Interviewer: We start with an antibody Fv against a CsbD-like protein from Kushneria.

Target: MSDNAQRAKWDRIAGQLKEKWGIVANDLSAYEKGEMQRIAGMLREQKGMSREESEREAESIMRNS

Starting design: VH: EVQLVQSGAEVKKPGESLKISCKGSGYTFTRGAIGWVRQMPGKGLEWMGMIFPAFDKSYYSEKFKVQVTISADKSISTAYLQWSSLKASDTAMYYCARLNFLYGSALDYWGQGTLVTVSS VL: DIVMTQTPLSLSVTPGQPASISCRSSQSLLDSYGINELHWYLQKPGQSPQLLIYEASNRFSGVPDRFSGSGSGTDFTLKISRVEAEDVGVYYCMQSFKPTYTFGQGTKVEIK

How does the antibody sit?

Designer: Mostly against helices. All structures and binding effects here are computed estimates that await experimental confirmation. With each chain numbered sequentially, heavy Met50, Phe52, Phe55, Tyr59 and Phe101 cover a hydrophobic patch around target Leu17 and Trp21. Light Glu37 and Glu55 form salt bridges with target Lys20 and Arg12, respectively.

Interviewer: What does heavy Lys57Trp do?

Designer: It scores below the start. The lysine pairs with target Asp27, which a bulky, neutral tryptophan cannot do. That may explain the drop, although the variant cannot be placed reliably.

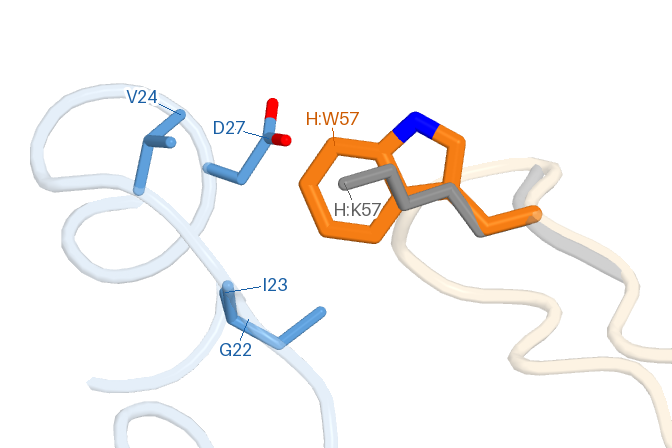
Heavy Lys57Trp, overlaid on the earlier pose near target Gly22 and Asp27, with the old side chain gray, the new one orange and target residues blue. Here and below, any dashes link polar atoms that lie close in one sampled model; the text follows the consensus of the predictions, so the two can differ.

Interviewer: And heavy Phe52Tyr?

Designer: Predicted affinity decreases. The phenylalanine rests against target Leu17 and Trp21. The new pose is uncertain, but a hydroxyl is plausibly costly to bury among such nonpolar neighbours.

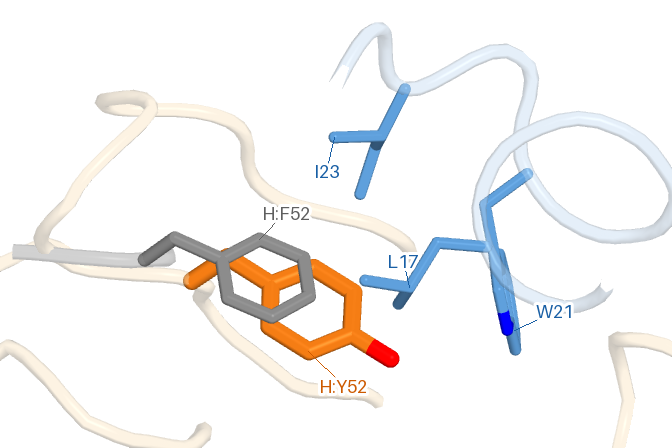
Heavy Phe52Tyr beside target Leu17, Trp21 and Ile23.

Interviewer: What about heavy Phe101Tyr?

Designer: It also scores below the start. The original ring lies on target Ile13 and Leu17. Added polarity may again be the trouble, though no dependable structure shows it.

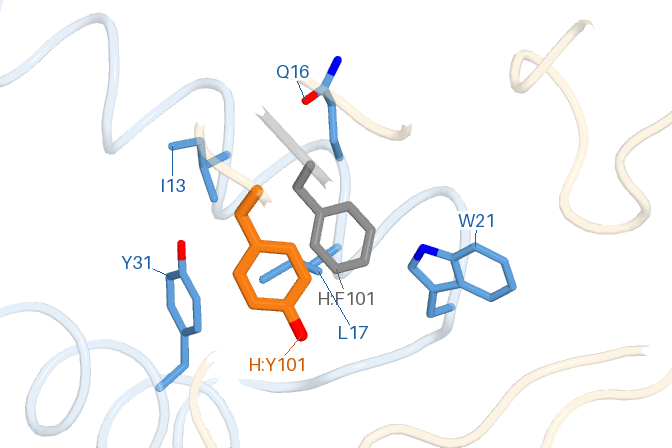
Heavy Phe101Tyr with target Ile13, Leu17 and Trp21.

Interviewer: How does heavy Met50Glu with light Glu37Asp/Glu55Asp fare?

Designer: Predicted affinity falls. Heavy Met50 contacts target Trp21, while the light glutamates reach target Gln16, Lys20 and Arg12. Burying a charge or shortening those acids could hurt, but the pose is unresolved and the effects cannot be separated.

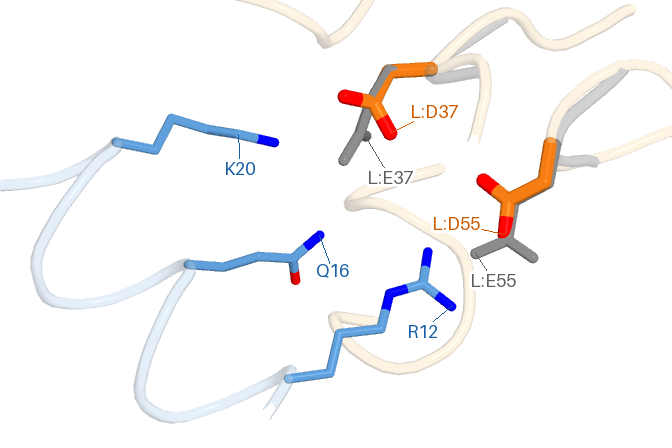
Light Glu37Asp/Glu55Asp, overlaid on the earlier pose near target Arg12, Gln16 and Lys20.

Interviewer: And a charge reversal, heavy Arg31Asp?

Designer: It scores about level with the start, which remains the running best. The arginine bridges to target Glu35 but sits near positive target Arg38. Aspartate might simply swap which neighbour attracts and which repels, though its placement is unclear.

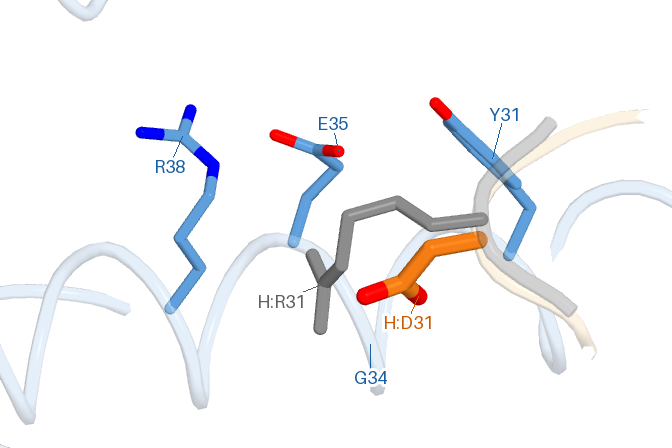
Heavy Arg31Asp near target Glu35 and Arg38.

Interviewer: What comes of heavy Leu102Gln with light Phe97Leu?

Designer: Predicted affinity increases, and both substitutions enter the running best. Glutamine keeps leucine's contact with target Lys9 and adds a backbone hydrogen bond there, while heavy Phe101 gains contact with target Trp21. Light position 97 only grazes target Lys20 either way, but neither substitution is tested alone.

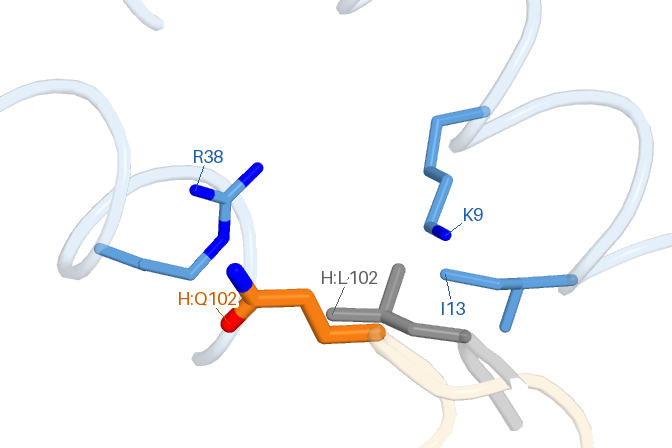
Heavy Leu102Gln with target Lys9, Ile13 and Arg38.

Interviewer: On that background, what about heavy Asp56Ser/Lys57Arg/Leu99Ile?

Designer: Predicted affinity is essentially unchanged, so none is kept. Heavy Arg57 forms a salt bridge with target Asp27, which the lysine now only brushes, and heavy Gln102 gains a hydrogen bond to target Glu35. Heavy positions 56 and 99 make little or no contact throughout. The added bonds bring no evident benefit.

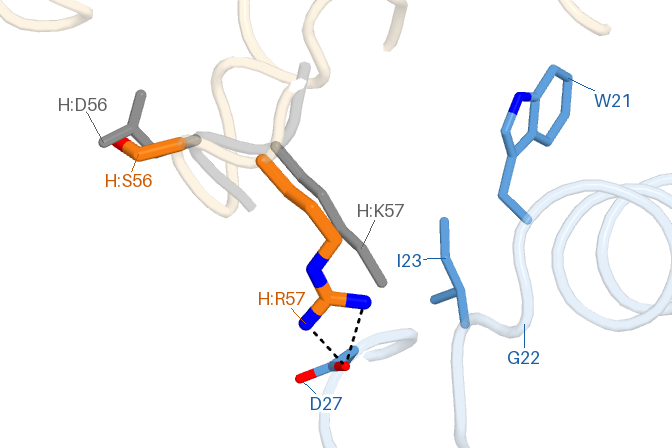
Heavy Asp56Ser/Lys57Arg near target Gly22 and Asp27.

Interviewer: And heavy Ala33Trp/Lys57Met?

Designer: That scores far below the running best. The alanine has no lasting target contact, and the lysine only skims target Gly22 and Asp27, so lost contacts explain little. Tryptophan may crowd the site, but no trustworthy pose emerges.

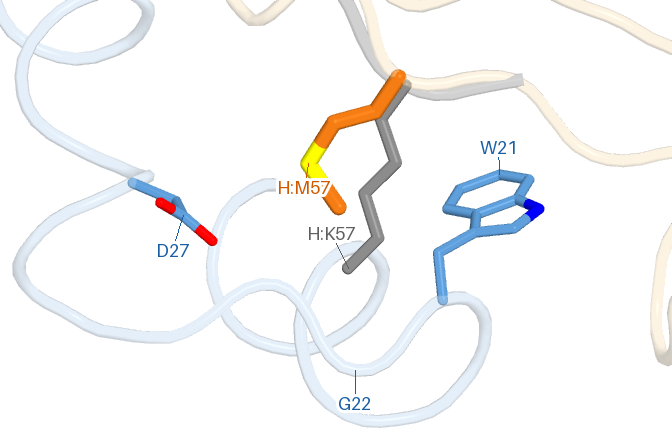
Heavy Lys57Met, overlaid on the earlier pose near target Trp21, Gly22 and Asp27.

Interviewer: What happens with heavy Phe55Tyr?

Designer: Predicted affinity decreases. This CDR-H2 ring nestles among target Ile23, Asp27, Leu28 and Tyr31. That largely hydrophobic niche may accommodate a hydroxyl poorly, although the variant's geometry is uncertain.

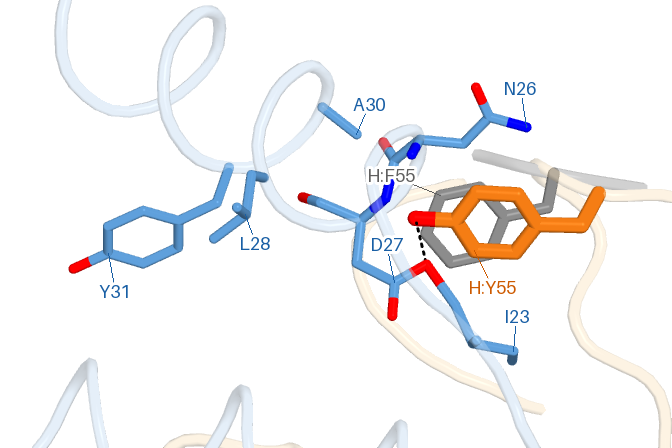
Heavy Phe55Tyr among target Ile23, Asp27, Leu28 and Tyr31.

Interviewer: How about heavy Gly32Tyr/Gln102Glu with light Leu97Phe?

Designer: It scores on a par with the running best and is not kept. Heavy Glu102 trades the backbone hydrogen bond with target Lys9 for a salt bridge to target Arg38, but lies near negative target Glu35. Heavy Tyr32 and light Phe97 hardly engage, and hydrogen bonds to target Glu19 and Lys20 disappear elsewhere. Gains and losses may cancel.

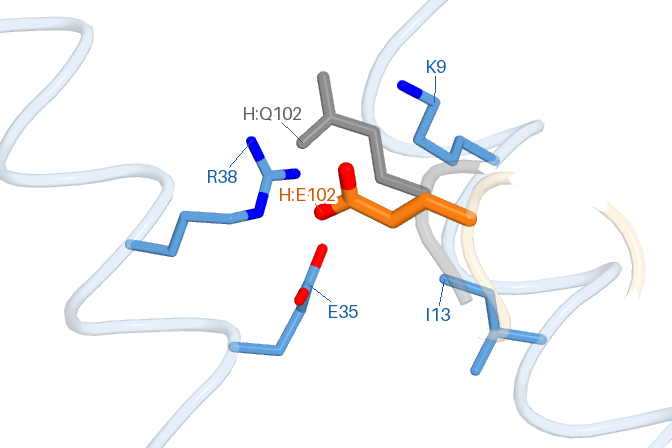
Heavy Gln102Glu with target Lys9, Glu35 and Arg38.

Interviewer: What does heavy Arg31Leu give?

Designer: An increase in predicted affinity, making it the running best. Leucine gives up the salt bridge but lies along target Tyr31, Gly34, Glu35 and Arg38. Since aspartate brings no gain here, a reasonable inference is that this mixed-charge surface prefers neutral packing to either charge.

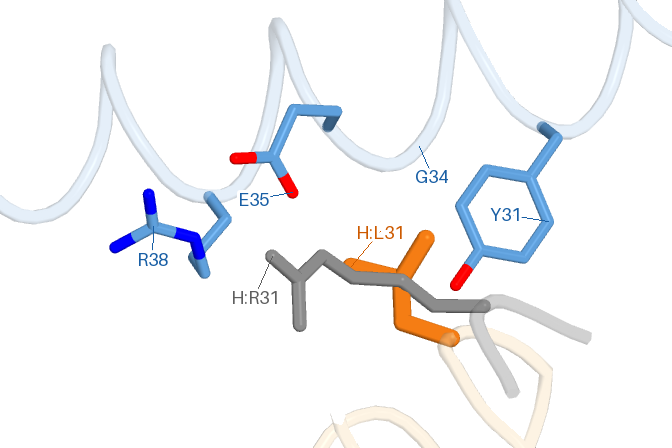
Heavy Arg31Leu against target Tyr31, Gly34, Glu35 and Arg38.

Interviewer: And heavy Phe52Ile with light Ile35Tyr?

Designer: The pair scores above the running best and is carried forward. Heavy Ile52 keeps contact with target Trp21 but leaves target Leu17, while light Tyr35 takes over the packing against target Arg12. Heavy Ala54 now meets target Tyr31, and heavy Phe101 shifts from that residue to target Trp21. This repacking may help, but the credit belongs to the pair.

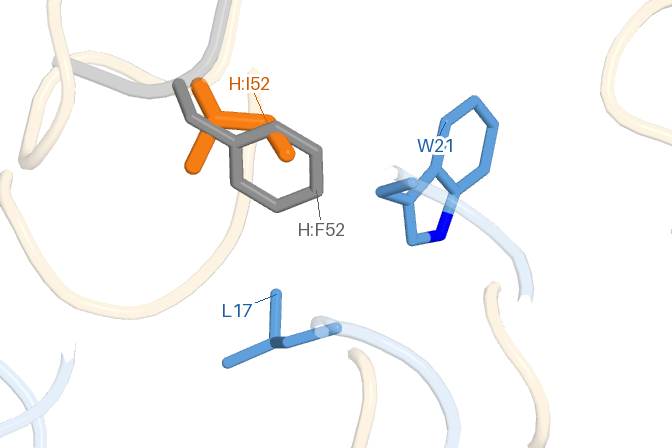
Heavy Phe52Ile beside target Leu17 and Trp21.

Interviewer: How does heavy Phe55Tyr behave in this new setting?

Designer: Predicted affinity decreases sharply. Tyrosine hydrogen-bonds to the backbone of target Asp27 but loses phenylalanine's contact with target Leu17. Heavy Leu31 also parts from target Arg38, and heavy Gly32 loses its backbone hydrogen bond to target Tyr31. Both results at this position suggest that the hydroxyl costs more than it returns.

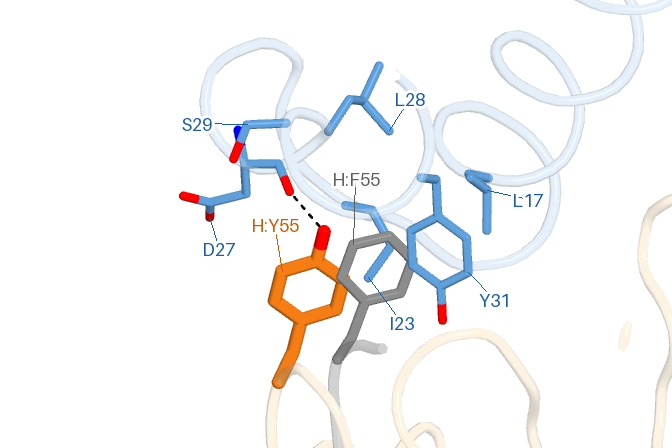
Heavy Phe55Tyr with target Leu17, Ile23, Asp27 and Tyr31.

Interviewer: What about heavy Ser105Val with light Glu37Pro/Glu55Tyr?

Designer: It scores far below the running best, with no settled binding arrangement. The serine makes only glancing contact, but light Glu37 bonds to target Gln16 and Lys20, and light Glu55 to target Arg12. Removing both acids probably hurts, and proline could also distort the backbone.

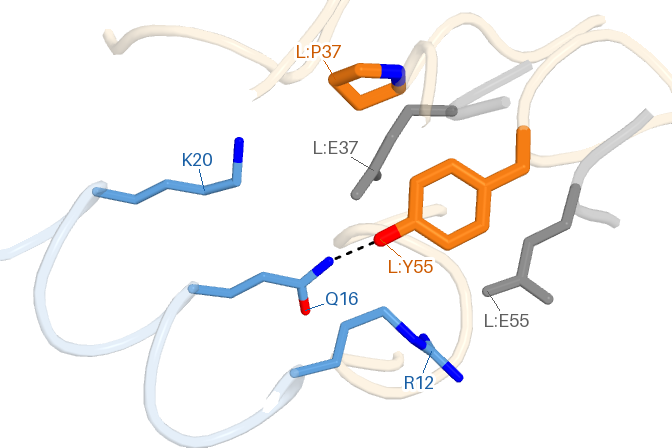
Light Glu37Pro/Glu55Tyr near target Arg12, Gln16 and Lys20.

Interviewer: And heavy Phe101Arg with light Tyr33His?

Designer: Predicted affinity drops steeply. The phenylalanine covers target Ile13, Leu17 and Trp21, and the tyrosine leans on target Arg12. A charge in the hydrophobic patch is a plausible cause, but the substitutions come together and their new contacts are unknown.

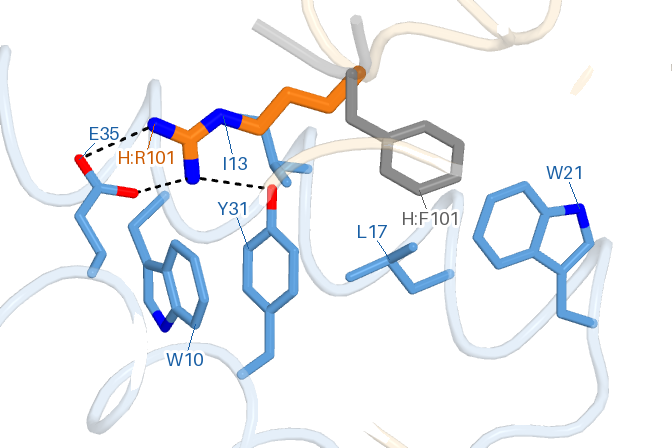
Heavy Phe101Arg among target Ile13, Leu17, Trp21 and Tyr31.

Interviewer: What follows from light Glu37Asp/Lys98Glu/Pro99Val?

Designer: Predicted affinity increases, and all three join the running best. Light Asp37 leaves target Gln16 and Lys20 for a salt bridge with target Arg12. Light Val99 keeps proline's contacts with target Lys20 and Trp21, and light Leu97 gains a backbone hydrogen bond to that lysine. Light Glu98 scarcely reaches it, though a negative charge nearby may help. Light Glu37Asp also appears in an earlier losing combination, so its own contribution is unsettled.

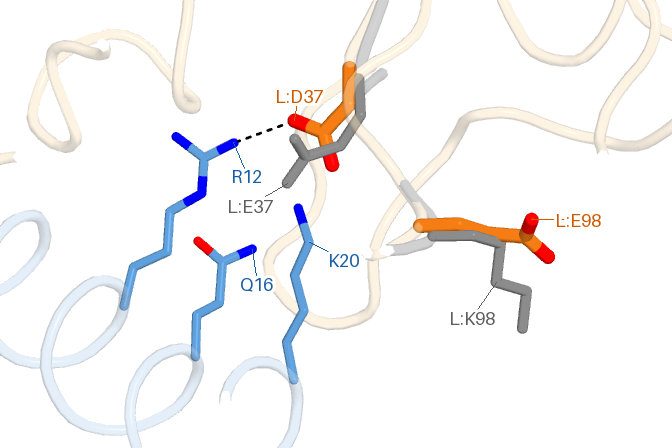
Light Glu37Asp/Lys98Glu with target Arg12, Gln16 and Lys20.

Interviewer: And heavy Gly104Ser?

Designer: It scores below the running best. Serine hydrogen-bonds to target Arg12, which glycine only grazes, but backbone hydrogen bonds from heavy Gln102 to target Lys9 and from light Leu97 to target Lys20 vanish. Glycine may permit a CDR-H3 shape that serine disturbs.

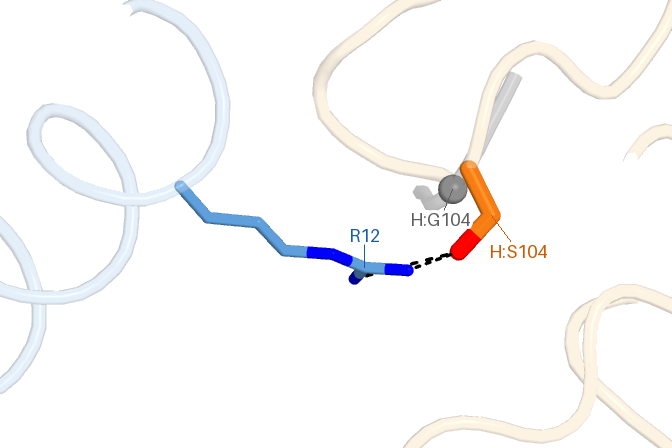
Heavy Gly104Ser beside target Arg12.

Interviewer: Which design is best overall?

Designer: The one carrying heavy Arg31Leu/Phe52Ile/Leu102Gln and light Ile35Tyr/Glu37Asp/Phe97Leu/Lys98Glu/Pro99Val. It scores far above the start, and its interface is predicted with moderate confidence.

Final design: VH: EVQLVQSGAEVKKPGESLKISCKGSGYTFTLGAIGWVRQMPGKGLEWMGMIIPAFDKSYYSEKFKVQVTISADKSISTAYLQWSSLKASDTAMYYCARLNFQYGSALDYWGQGTLVTVSS VL: DIVMTQTPLSLSVTPGQPASISCRSSQSLLDSYGYNDLHWYLQKPGQSPQLLIYEASNRFSGVPDRFSGSGSGTDFTLKISRVEAEDVGVYYCMQSLEVTYTFGQGTKVEIK

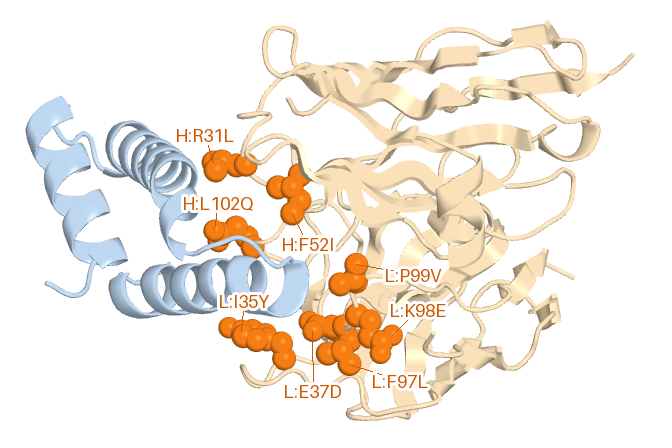
The whole final complex, with the target pale blue, the binder pale orange and side chains that differ from the start as orange spheres.

Interviewer: So what does this target want from a binder?

Designer: The predictions favor hydrophobic cover over target Ile13, Leu17, Trp21 and Tyr31. That means phenylalanine at heavy 55 and 101, with heavy Met50, Ile52 and Tyr59 and light Val99 and Tyr101 surrounding the tryptophan. Near target Glu35 and Arg38 they favor neutral side chains: leucine at heavy 31 and, less certainly, glutamine at heavy 102. Target Arg12 is met by acids at light 31, 37 and 55 and tyrosines at light 33 and 35, while target Lys20 takes backbone hydrogen bonds from light 96 and 97.

They disfavor tyrosine at heavy 52, 55 or 101, tryptophan at heavy 57 and serine at heavy 104, along with combinations that put charge into the hydrophobic patch or strip away the light-chain acids. An extra hydrogen bond or salt bridge does not by itself raise predicted affinity, so weigh it against what the rest of the interface loses.